Side-chain swaps in an antibody Fv against a Larkinella DUF1508 protein

The starting design is an antibody Fv modelled against a DUF1508 domain-containing protein from Larkinella, of which the sequence shown may be one domain.

Target: MHFLIENVPQFDNQFQFRLMNNAKESILVSRLFTSKEICHMAISATRRAGVEVDNYPIWDLPGNIRFNLFVARDCLLIGAIRYKTIEERDQAIQTVANGIAQATTRDQTFDLPLAA

Starting design: VH: EVQLVESGGGLVQPGGSLRLSCAASGFTFSNYWMNWVRQAPGKGLEWVGEIKIKQFKGTTHYAESVKGRFTISRDDSKNSLYLQMNSLKTEDTAVYYCARLGIEMEEDEVYRLPDAPWGQGTTVTVSS VL: DIVMTQTPLSLSVTPGQPASISCKSSQSLEDDLGFIGLNWVLQKPGQSPQRLIYEASNRSSGVPDRFSGSGSGTDFTLKISRVEAEDVGVYYCMQSVPPRTFGQGTKLEIK

Computed backbone of the complex, before any changes:
């Protein structure tokens, strides 16, 4: 799994990162940030927070079995996957927690022209 | 209107037990981490502990001075916070406040910390 | 536990004059994203505590703009630009990392 940093097409100087699995599915999606530097800081904080399973708030609602990752007061990563069972969701949390500290980062952003 | 109202304080002997309640209204109680804070007579404020929301499995943390003796619980269906105090000591004599010092989390968003209401407090006296 | 040290512990101020309260923590209160877990709380005589400042410098709703907070790392300051009679009480700094801890309090009196 790896982190991916992207531009947000609708907004100038807006960036987002995702945690991706090997099937190129988004596991967790960040909020918008105003700079790539903040994204990298948030990814570093995410690697640290994500090793603790107690940082993964869960939902057991019918048809909405999922988890998020709480990184910091103003940084909650949103789970993008809906699981069929609680057991599958709990296993997914453990898989993420075990690997997130070693996840690499890919930057797929474009620099905007200086005249902009 | 946001309100927090503590109750259940009283006079108790050392080694006794007491249960405090805090009734919340005017906000979505289930979205907030909740705290107990106390103030001994003529002294400053001391944090007692916190309880997180259900999505975090209601995890609790306590000050070292009360760990193992005090238990925080909540009932979101009753908008209520509780403090069970066991093996009470004279140094537990204080006004006990419930307070919203925690993080608000509503579904898929983290909001900025709202204003932190405190209750009026309930007095616990531990005396022989 | 993070130790919070306030100075002064008592402050007597002529109405209309400024006041300043220092709070020092035993370790940095900044997280990896630059958020500062420091609050200022006022307890007026006979009242419950109320939050004045959160995240070192943000005023809570309804707090007059004569109150300002500043600082980073381990050193923080609360300033009142012009003290008024209703500002009497005990001011506490509090850090937000469990176990949450308070400073000793600074009693503000009108001279």
């Amino acid at each position: 799994m790896h982190f991916l940093i992207e531009n947000v097409p609708q907004f100038d100087n807006q960036f987002q990162f995702r945690l991706m699995n090997n099937a190129k599915e988004s596991i967790l999606v960040s909020r918008l940030f105003t700079s790539k530097e903040i994204c990298h800081m948030a990814i570093s904080a995410t690697r640290r927070a994500g090793v603790e399973v107690d940082n993964y708030p869960i939902w057991d609602l019918p048809g909405n079995i999922r988890f998020n990752l709480f990184v910091a007061r103003d940084c909650l990563l949103i789970g993008a996957i809906r699981y069929k069972t609680i057991e599958e969701r709990d296993q997914a949390i453990q898989t993420v927690a075990n690997g997130i500290a070693q996840a690499t980062t890919r930057d797929q952003t474009f620099d905007l022209p200086l005249a902009a | 209107e946001v309100q927090l109202v503590e109750s259940g304080g009283g006079l108790v002997q050392p080694g006794g037990s007491l249960r405090l309640s805090c009734a919340a209204s005017g906000f979505t109680f289930s979205n907030y981490w909740m705290n107990w804070v106390r103030q001994a007579p003529g002294k400053g404020l001391e944090w007692v502990g916190e309880i997180k929301i259900k999505q975090f499995k209601g995890t609790t943390h306590y000050a070292e001075s009360v760990k193992g003796r005090f238990t925080i619980s909540r009932d979101d269906s009753k908008n209520s916070l509780y403090l069970q105090m066991n093996s009470l000591k004279t140094e537990d004599t204080a006004v006990y406040y419930c307070a919203r010092l925690g993080i608000e989390m509503e579904e898929d968003e983290v909001y900025r910390l709202p204003d932190a209401p405190w209750g009026q407090g309930t007095t616990v006296t531990v005396s022989s | 536990d993070i130790v919070m040290t306030q100075t002064p512990l008592s402050l007597s101020v002529t109405p209309g004059q400024p006041a300043s309260i220092s709070c020092k923590s035993s370790q940095s209160l900044e997280d990896d994203l630059g958020f500062i877990g420091l609050n200022w709380v006022l307890q007026k005589p006979g009242q419950s505590p109320q939050r004045l400042i959160y995240e070192a410098s943000n005023r809570s709703s309804g707090v007059p703009d004569r109150f300002s907070g500043s600082g980073s790392g381990t050193d923080f300051t609360l300033k009142i630009s012009r003290v008024e009679a209703e500002d009497v009480g005990v001011y506490y700094c509090m850090q937000s990392v469990p176990p949450r801890t308070f400073g000793q309090g600074t009693k503000l009196e009108i001279k």

Numbering runs sequentially along each chain, and binder residues are marked heavy or light. In CDR-H2, heavy Gln55 and Phe56 lie against target Pro57 and its neighbours. CDR-H3 covers target Phe70, Arg73 and Leu76. CDR-L1 reaches the target helix bearing Ala45 and Arg48, while light Glu55 in CDR-L2 pairs with target Arg73. All structures and changes in binding described here are computed, not measured.

1. The first swap is heavy Met105 to Phe in CDR-H3, where the methionine rests on target Pro57 and Leu76. With this swap, the predicted association with the target improves greatly. The ring settles against target Phe70, suggesting that an aromatic partner suits this patch better than a flexible chain. The variant becomes the template, the best design so far, on which further swaps are made.

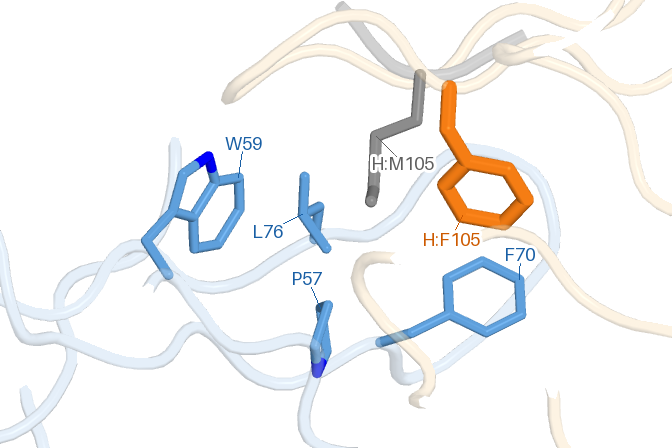
Heavy Met105 to Phe, with the old side chain gray, the new one orange, and target Pro57, Trp59, Phe70 and Leu76 blue. Dashes in these pictures mark polar contacts in a single prediction; the text goes by what most predictions agree on, which may be fewer bonds.

2. This round combines heavy Gln55 to Tyr and heavy Asp108 to Met. The glutamine touches target Pro57 and Trp59 and shares a backbone hydrogen bond with Ile58. The aspartate, in CDR-H3, forms a salt bridge with target Arg66, hydrogen-bonds to Asn68 and touches Ile78. If both swaps are introduced, the predicted verdict for binding is severe impairment. No reliable pose emerges. Methionine cannot keep the salt bridge, but either swap could be responsible, and the template stays.

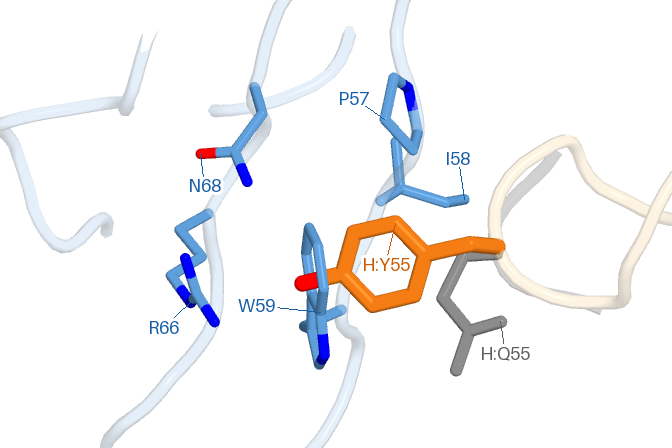
Heavy Gln55 to Tyr, laid onto the earlier design's pose, with target Pro57, Ile58 and Trp59.

3. Heavy Leu101 to Asp in CDR-H3 accompanies light Gly37 to Glu in CDR-L1. Neither old residue has a steady target contact. The model reports improved binding for the pair. Neither new residue makes a steady contact either, so direct contacts do not explain the gain, although added negative charge may suit target Arg73. Both swaps enter the template.

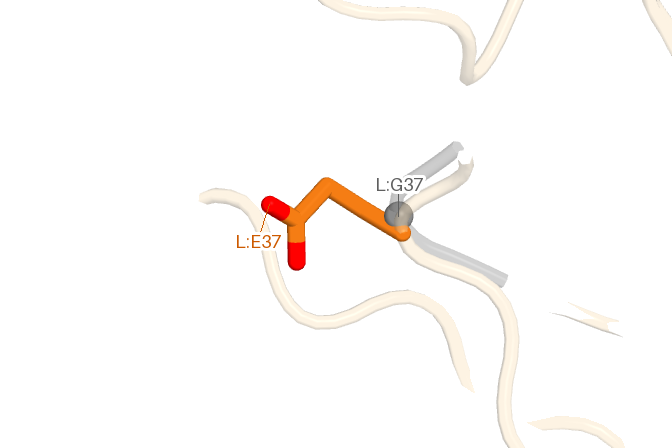
Light Gly37 to Glu, with no target residue close enough to draw.

4. Heavy Phe105 to Tyr and heavy Val110 to Trp alter CDR-H3 residues that touch target Phe70 and Asp74, respectively. This variant's computed binding is far weaker than that of the template. The tyrosine moves to target Pro57, Trp59 and Leu76 and hydrogen-bonds to Asn68, while the tryptophan covers Phe70, Arg73 and Asp74. The bulky indole may displace a favourable ring pairing. Neither swap is kept.

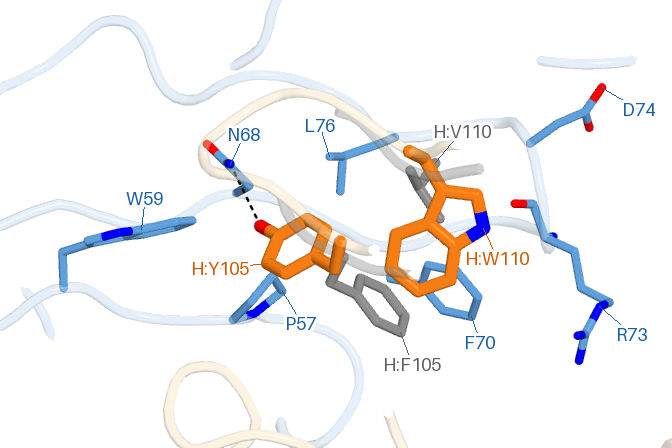
Heavy Val110 to Trp and Phe105 to Tyr, with target Trp59, Asn68, Phe70 and Arg73.

5. Heavy Trp33 to Leu in CDR-H1 is paired with heavy Phe105 to Tyr. Both old rings lean on target Phe70. The modelled effect on binding, judged against the template, is a large reduction. The tyrosine stays on target Phe70, but the leucine loses contact. A thinner aromatic cover, a hydroxyl that is costly to bury, or both could account for this. The template stands.

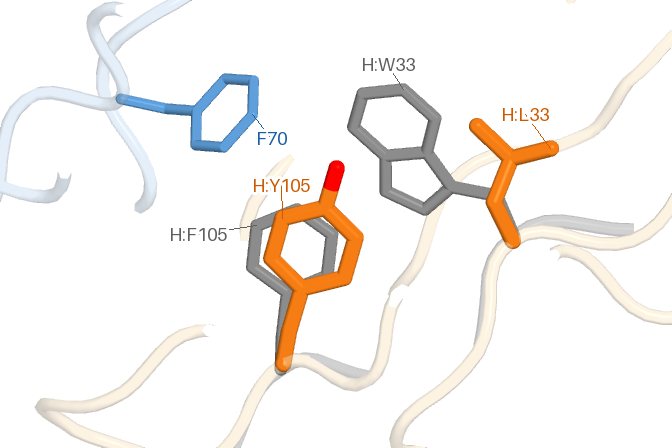
Heavy Phe105 to Tyr and Trp33 to Leu, with target Phe70.

6. The swaps are heavy Phe105 to Met, at the contact with target Phe70, and light Asp32 to Gln in CDR-L1, where the aspartate touches target Ala45 and forms a salt bridge with Arg48. Predicted engagement of the target wanes. Methionine still meets target Phe70, while glutamine keeps only Ala45. Given round 1, losing the ring probably matters, and the broken bridge may contribute. Both swaps are dropped.

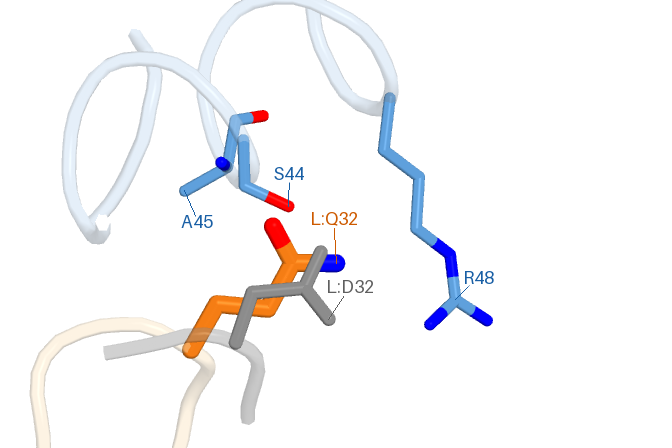
Light Asp32 to Gln, with target Ser44, Ala45 and Arg48.

7. Heavy Arg112 to Asn changes a CDR-H3 residue lying against target Arg73, and light Asp32 to Ser changes the partner of target Ala45 and Arg48. With these swaps, the modelled association seems to hold. Asparagine retains its contact, serine only grazes the helix, and heavy Asp101 gains a salt bridge to target Arg73. The bridge to target Arg48 thus appears dispensable, or its loss is offset. The template is unchanged.

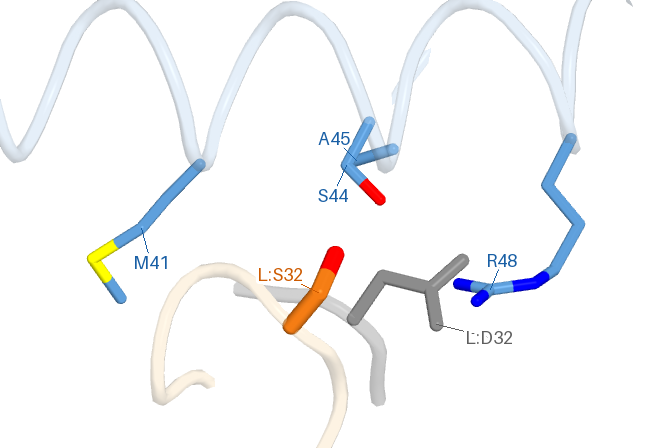
Light Asp32 to Ser, with target Met41, Ser44, Ala45 and Arg48.

8. Light Phe35 to Trp in CDR-L1 comes with light Glu55 to Asp. The phenylalanine has no steady contact in the template, and the glutamate pairs with target Arg73. If both are introduced, the computed verdict for binding is essentially no change. The shorter acid preserves the salt bridge, and tryptophan reaches target Arg73 and Asp74, apparently to little net benefit. Neither is adopted.

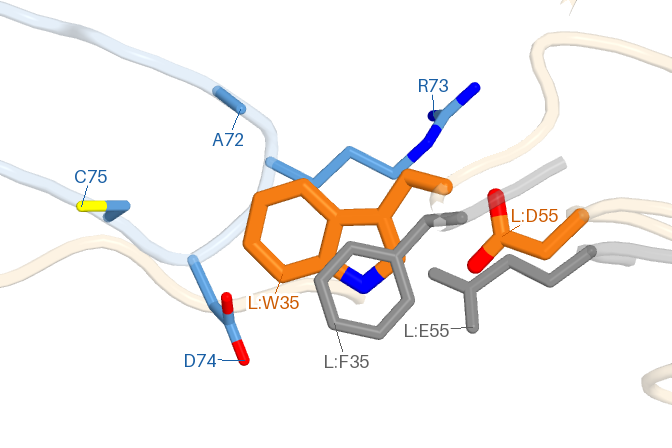
Light Phe35 to Trp and Glu55 to Asp, with target Ala72, Arg73, Asp74 and Cys75.

9. Heavy Lys57 to Arg in CDR-H2 joins light Phe35 to Thr. The lysine rests on target Ile58, while the phenylalanine lacks a steady partner. The model reports improved binding. Arginine stays on target Ile58, threonine hydrogen-bonds to target Asp74, and heavy Asp101 pairs with target Arg73. A small hydroxyl-bearing side chain plausibly suits the target's acid, though the credit cannot be divided. Both swaps enter the template.

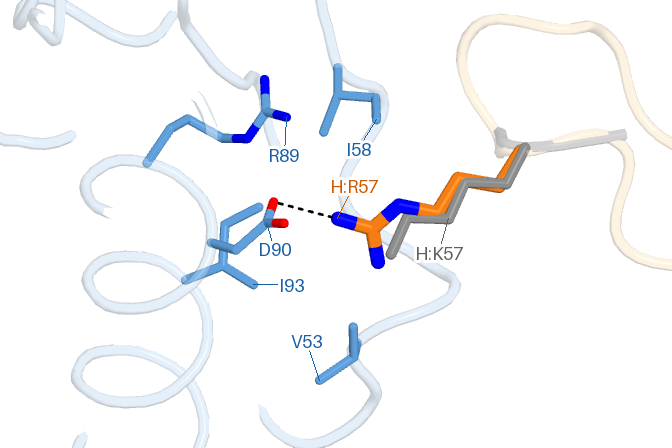
Heavy Lys57 to Arg, with target Val53, Ile58, Arg89, Asp90 and Ile93.

10. Heavy Asp101 to Asn replaces an acid paired with target Arg73. This variant's predicted binding is on par with that of the template, which is retained. Asparagine makes no steady contact, so this salt bridge seems to add little, perhaps because light-chain acids also lie near target Arg73.

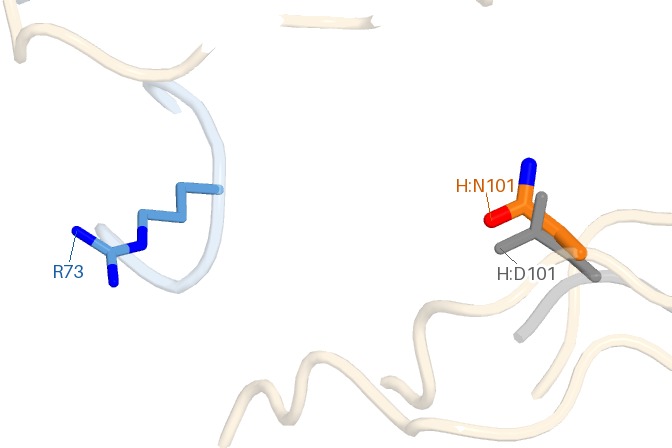
Heavy Asp101 to Asn, with target Arg73.

11. In CDR-L3, the swaps are light Ser96 to Thr and light Arg100 to Pro. The serine brushes target Arg73, and the arginine holds a like charge near it. The computed effect on binding is about neutral. Neither new residue contacts the target steadily, suggesting that any repulsion relieved is minor or offset by other changes. The template stays.

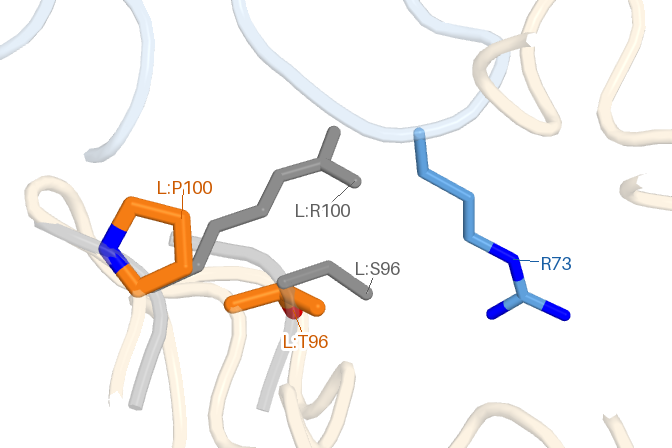
Light Arg100 to Pro and Ser96 to Thr, with target Arg73.

12. Heavy Ile103 to Leu in CDR-H3 is combined with light Ser96 to Thr. The isoleucine lies against target Arg73, which the serine only skims. Modelled engagement persists about unchanged. Leucine shifts to target Phe70 and threonine has no steady partner, so one packing contact may simply replace another. Neither swap is kept.

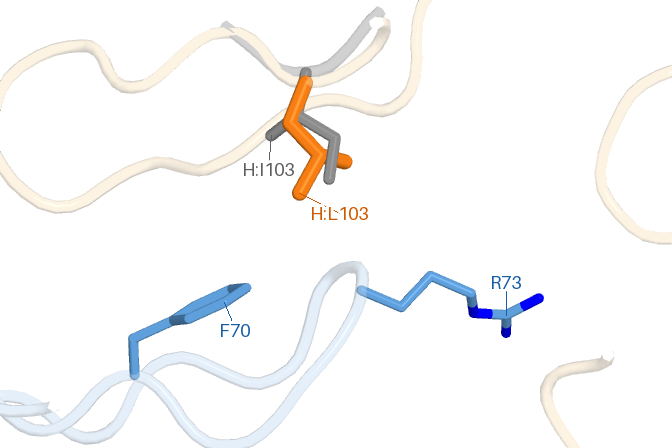
Heavy Ile103 to Leu, with target Phe70 and Arg73.

13. Heavy Lys52 to Asn alters a CDR-H2 residue in glancing contact with target Asp54. With this swap, the predicted association deteriorates. Asparagine finds no steady contact, heavy Trp33 leaves target Phe70, and heavy Asp101 and Ile103 leave target Arg73. The lysine may help position neighbouring loops or attract the target's acid at a distance, and it stays in the template.

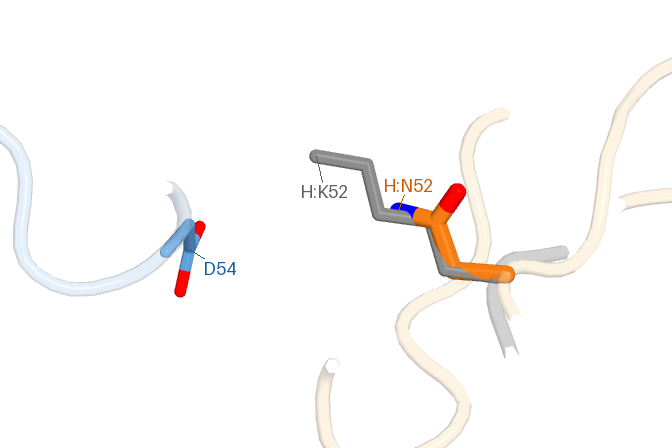
Heavy Lys52 to Asn, with target Asp54.

14. Heavy Arg57 to Asn replaces the side chain resting on target Ile58. If it is introduced, the predicted verdict for binding is impairment. Asparagine scarcely reaches that isoleucine. Lysine and arginine both lie against it, so length, and possibly positive charge, seems useful here. The template keeps arginine.

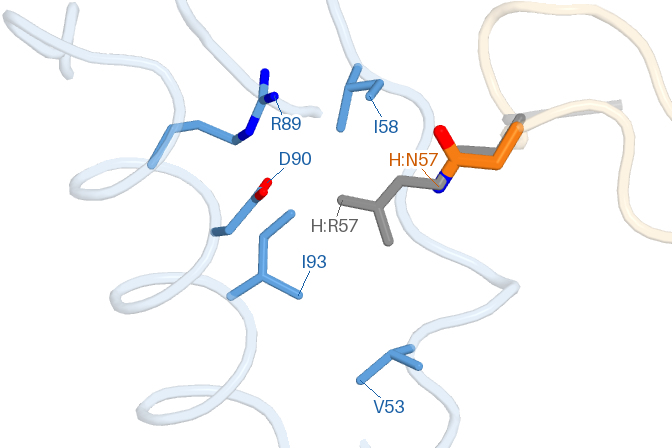
Heavy Arg57 to Asn, with target Val53, Ile58, Arg89, Asp90 and Ile93.

15. Heavy Phe56 to Asn is paired with heavy Val110 to Leu. The phenylalanine touches target Asn55, Pro57 and Phe70, and the valine touches target Phe70 and Leu76. The model reports greatly impaired binding. Asparagine only grazes target Asp54 and Pro57, while leucine keeps the valine's contacts and adds target Arg73. The lost ring is the likelier cause, although extra bulk at heavy 110 cannot be excluded. The template stands.

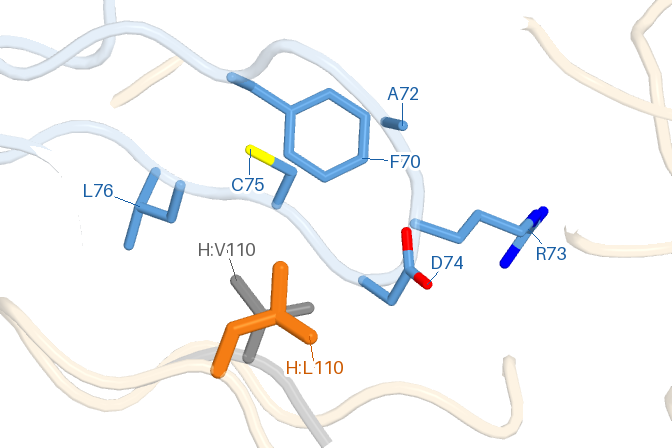
Heavy Val110 to Leu, with target Phe70, Arg73 and Leu76.

The best design overall is the template from round 9, predicted to bind far better than the start. It carries heavy Lys57 to Arg, Leu101 to Asp and Met105 to Phe, with light Phe35 to Thr and Gly37 to Glu. In its confidently modelled interface, heavy Asp101 and light Glu37 both form salt bridges with target Arg73.

Final design: VH: EVQLVESGGGLVQPGGSLRLSCAASGFTFSNYWMNWVRQAPGKGLEWVGEIKIKQFRGTTHYAESVKGRFTISRDDSKNSLYLQMNSLKTEDTAVYYCARDGIEFEEDEVYRLPDAPWGQGTTVTVSS VL: DIVMTQTPLSLSVTPGQPASISCKSSQSLEDDLGTIELNWVLQKPGQSPQRLIYEASNRSSGVPDRFSGSGSGTDFTLKISRVEAEDVGVYYCMQSVPPRTFGQGTKLEIK

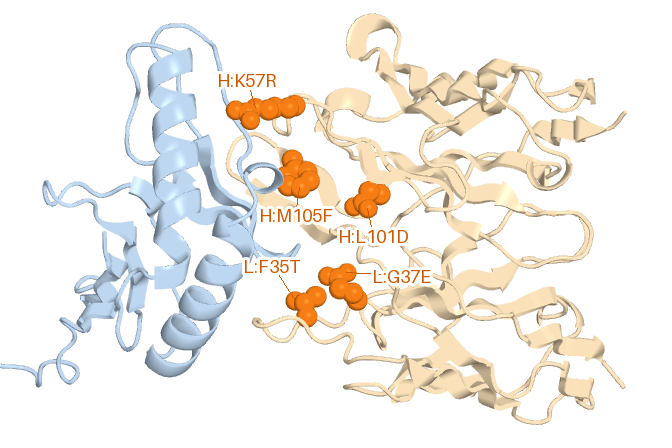
The whole final complex, with the target pale blue, the binder pale orange, and side chains that differ from the start as orange spheres.

Against this target, the predictions favour aromatic side chains around target Phe70, supplied by heavy Trp33, Phe56 and Phe105. Only the last is tested alone. They also favour a long basic residue at heavy 57, beside target Ile58, and lysine over asparagine at heavy 52. Acids near target Arg73 and a small hydrogen-bond donor at light 35 accompany predicted gains, though the charge at heavy 101 is dispensable. Heavy Gln55 and Asp108, which bond to target Ile58 and to target Arg66 and Asn68 respectively, are safest retained. On the evidence of paired swaps, the predictions argue against tyrosine at heavy 105, residues larger than valine at heavy 110, and removing the rings at heavy 33 and 56.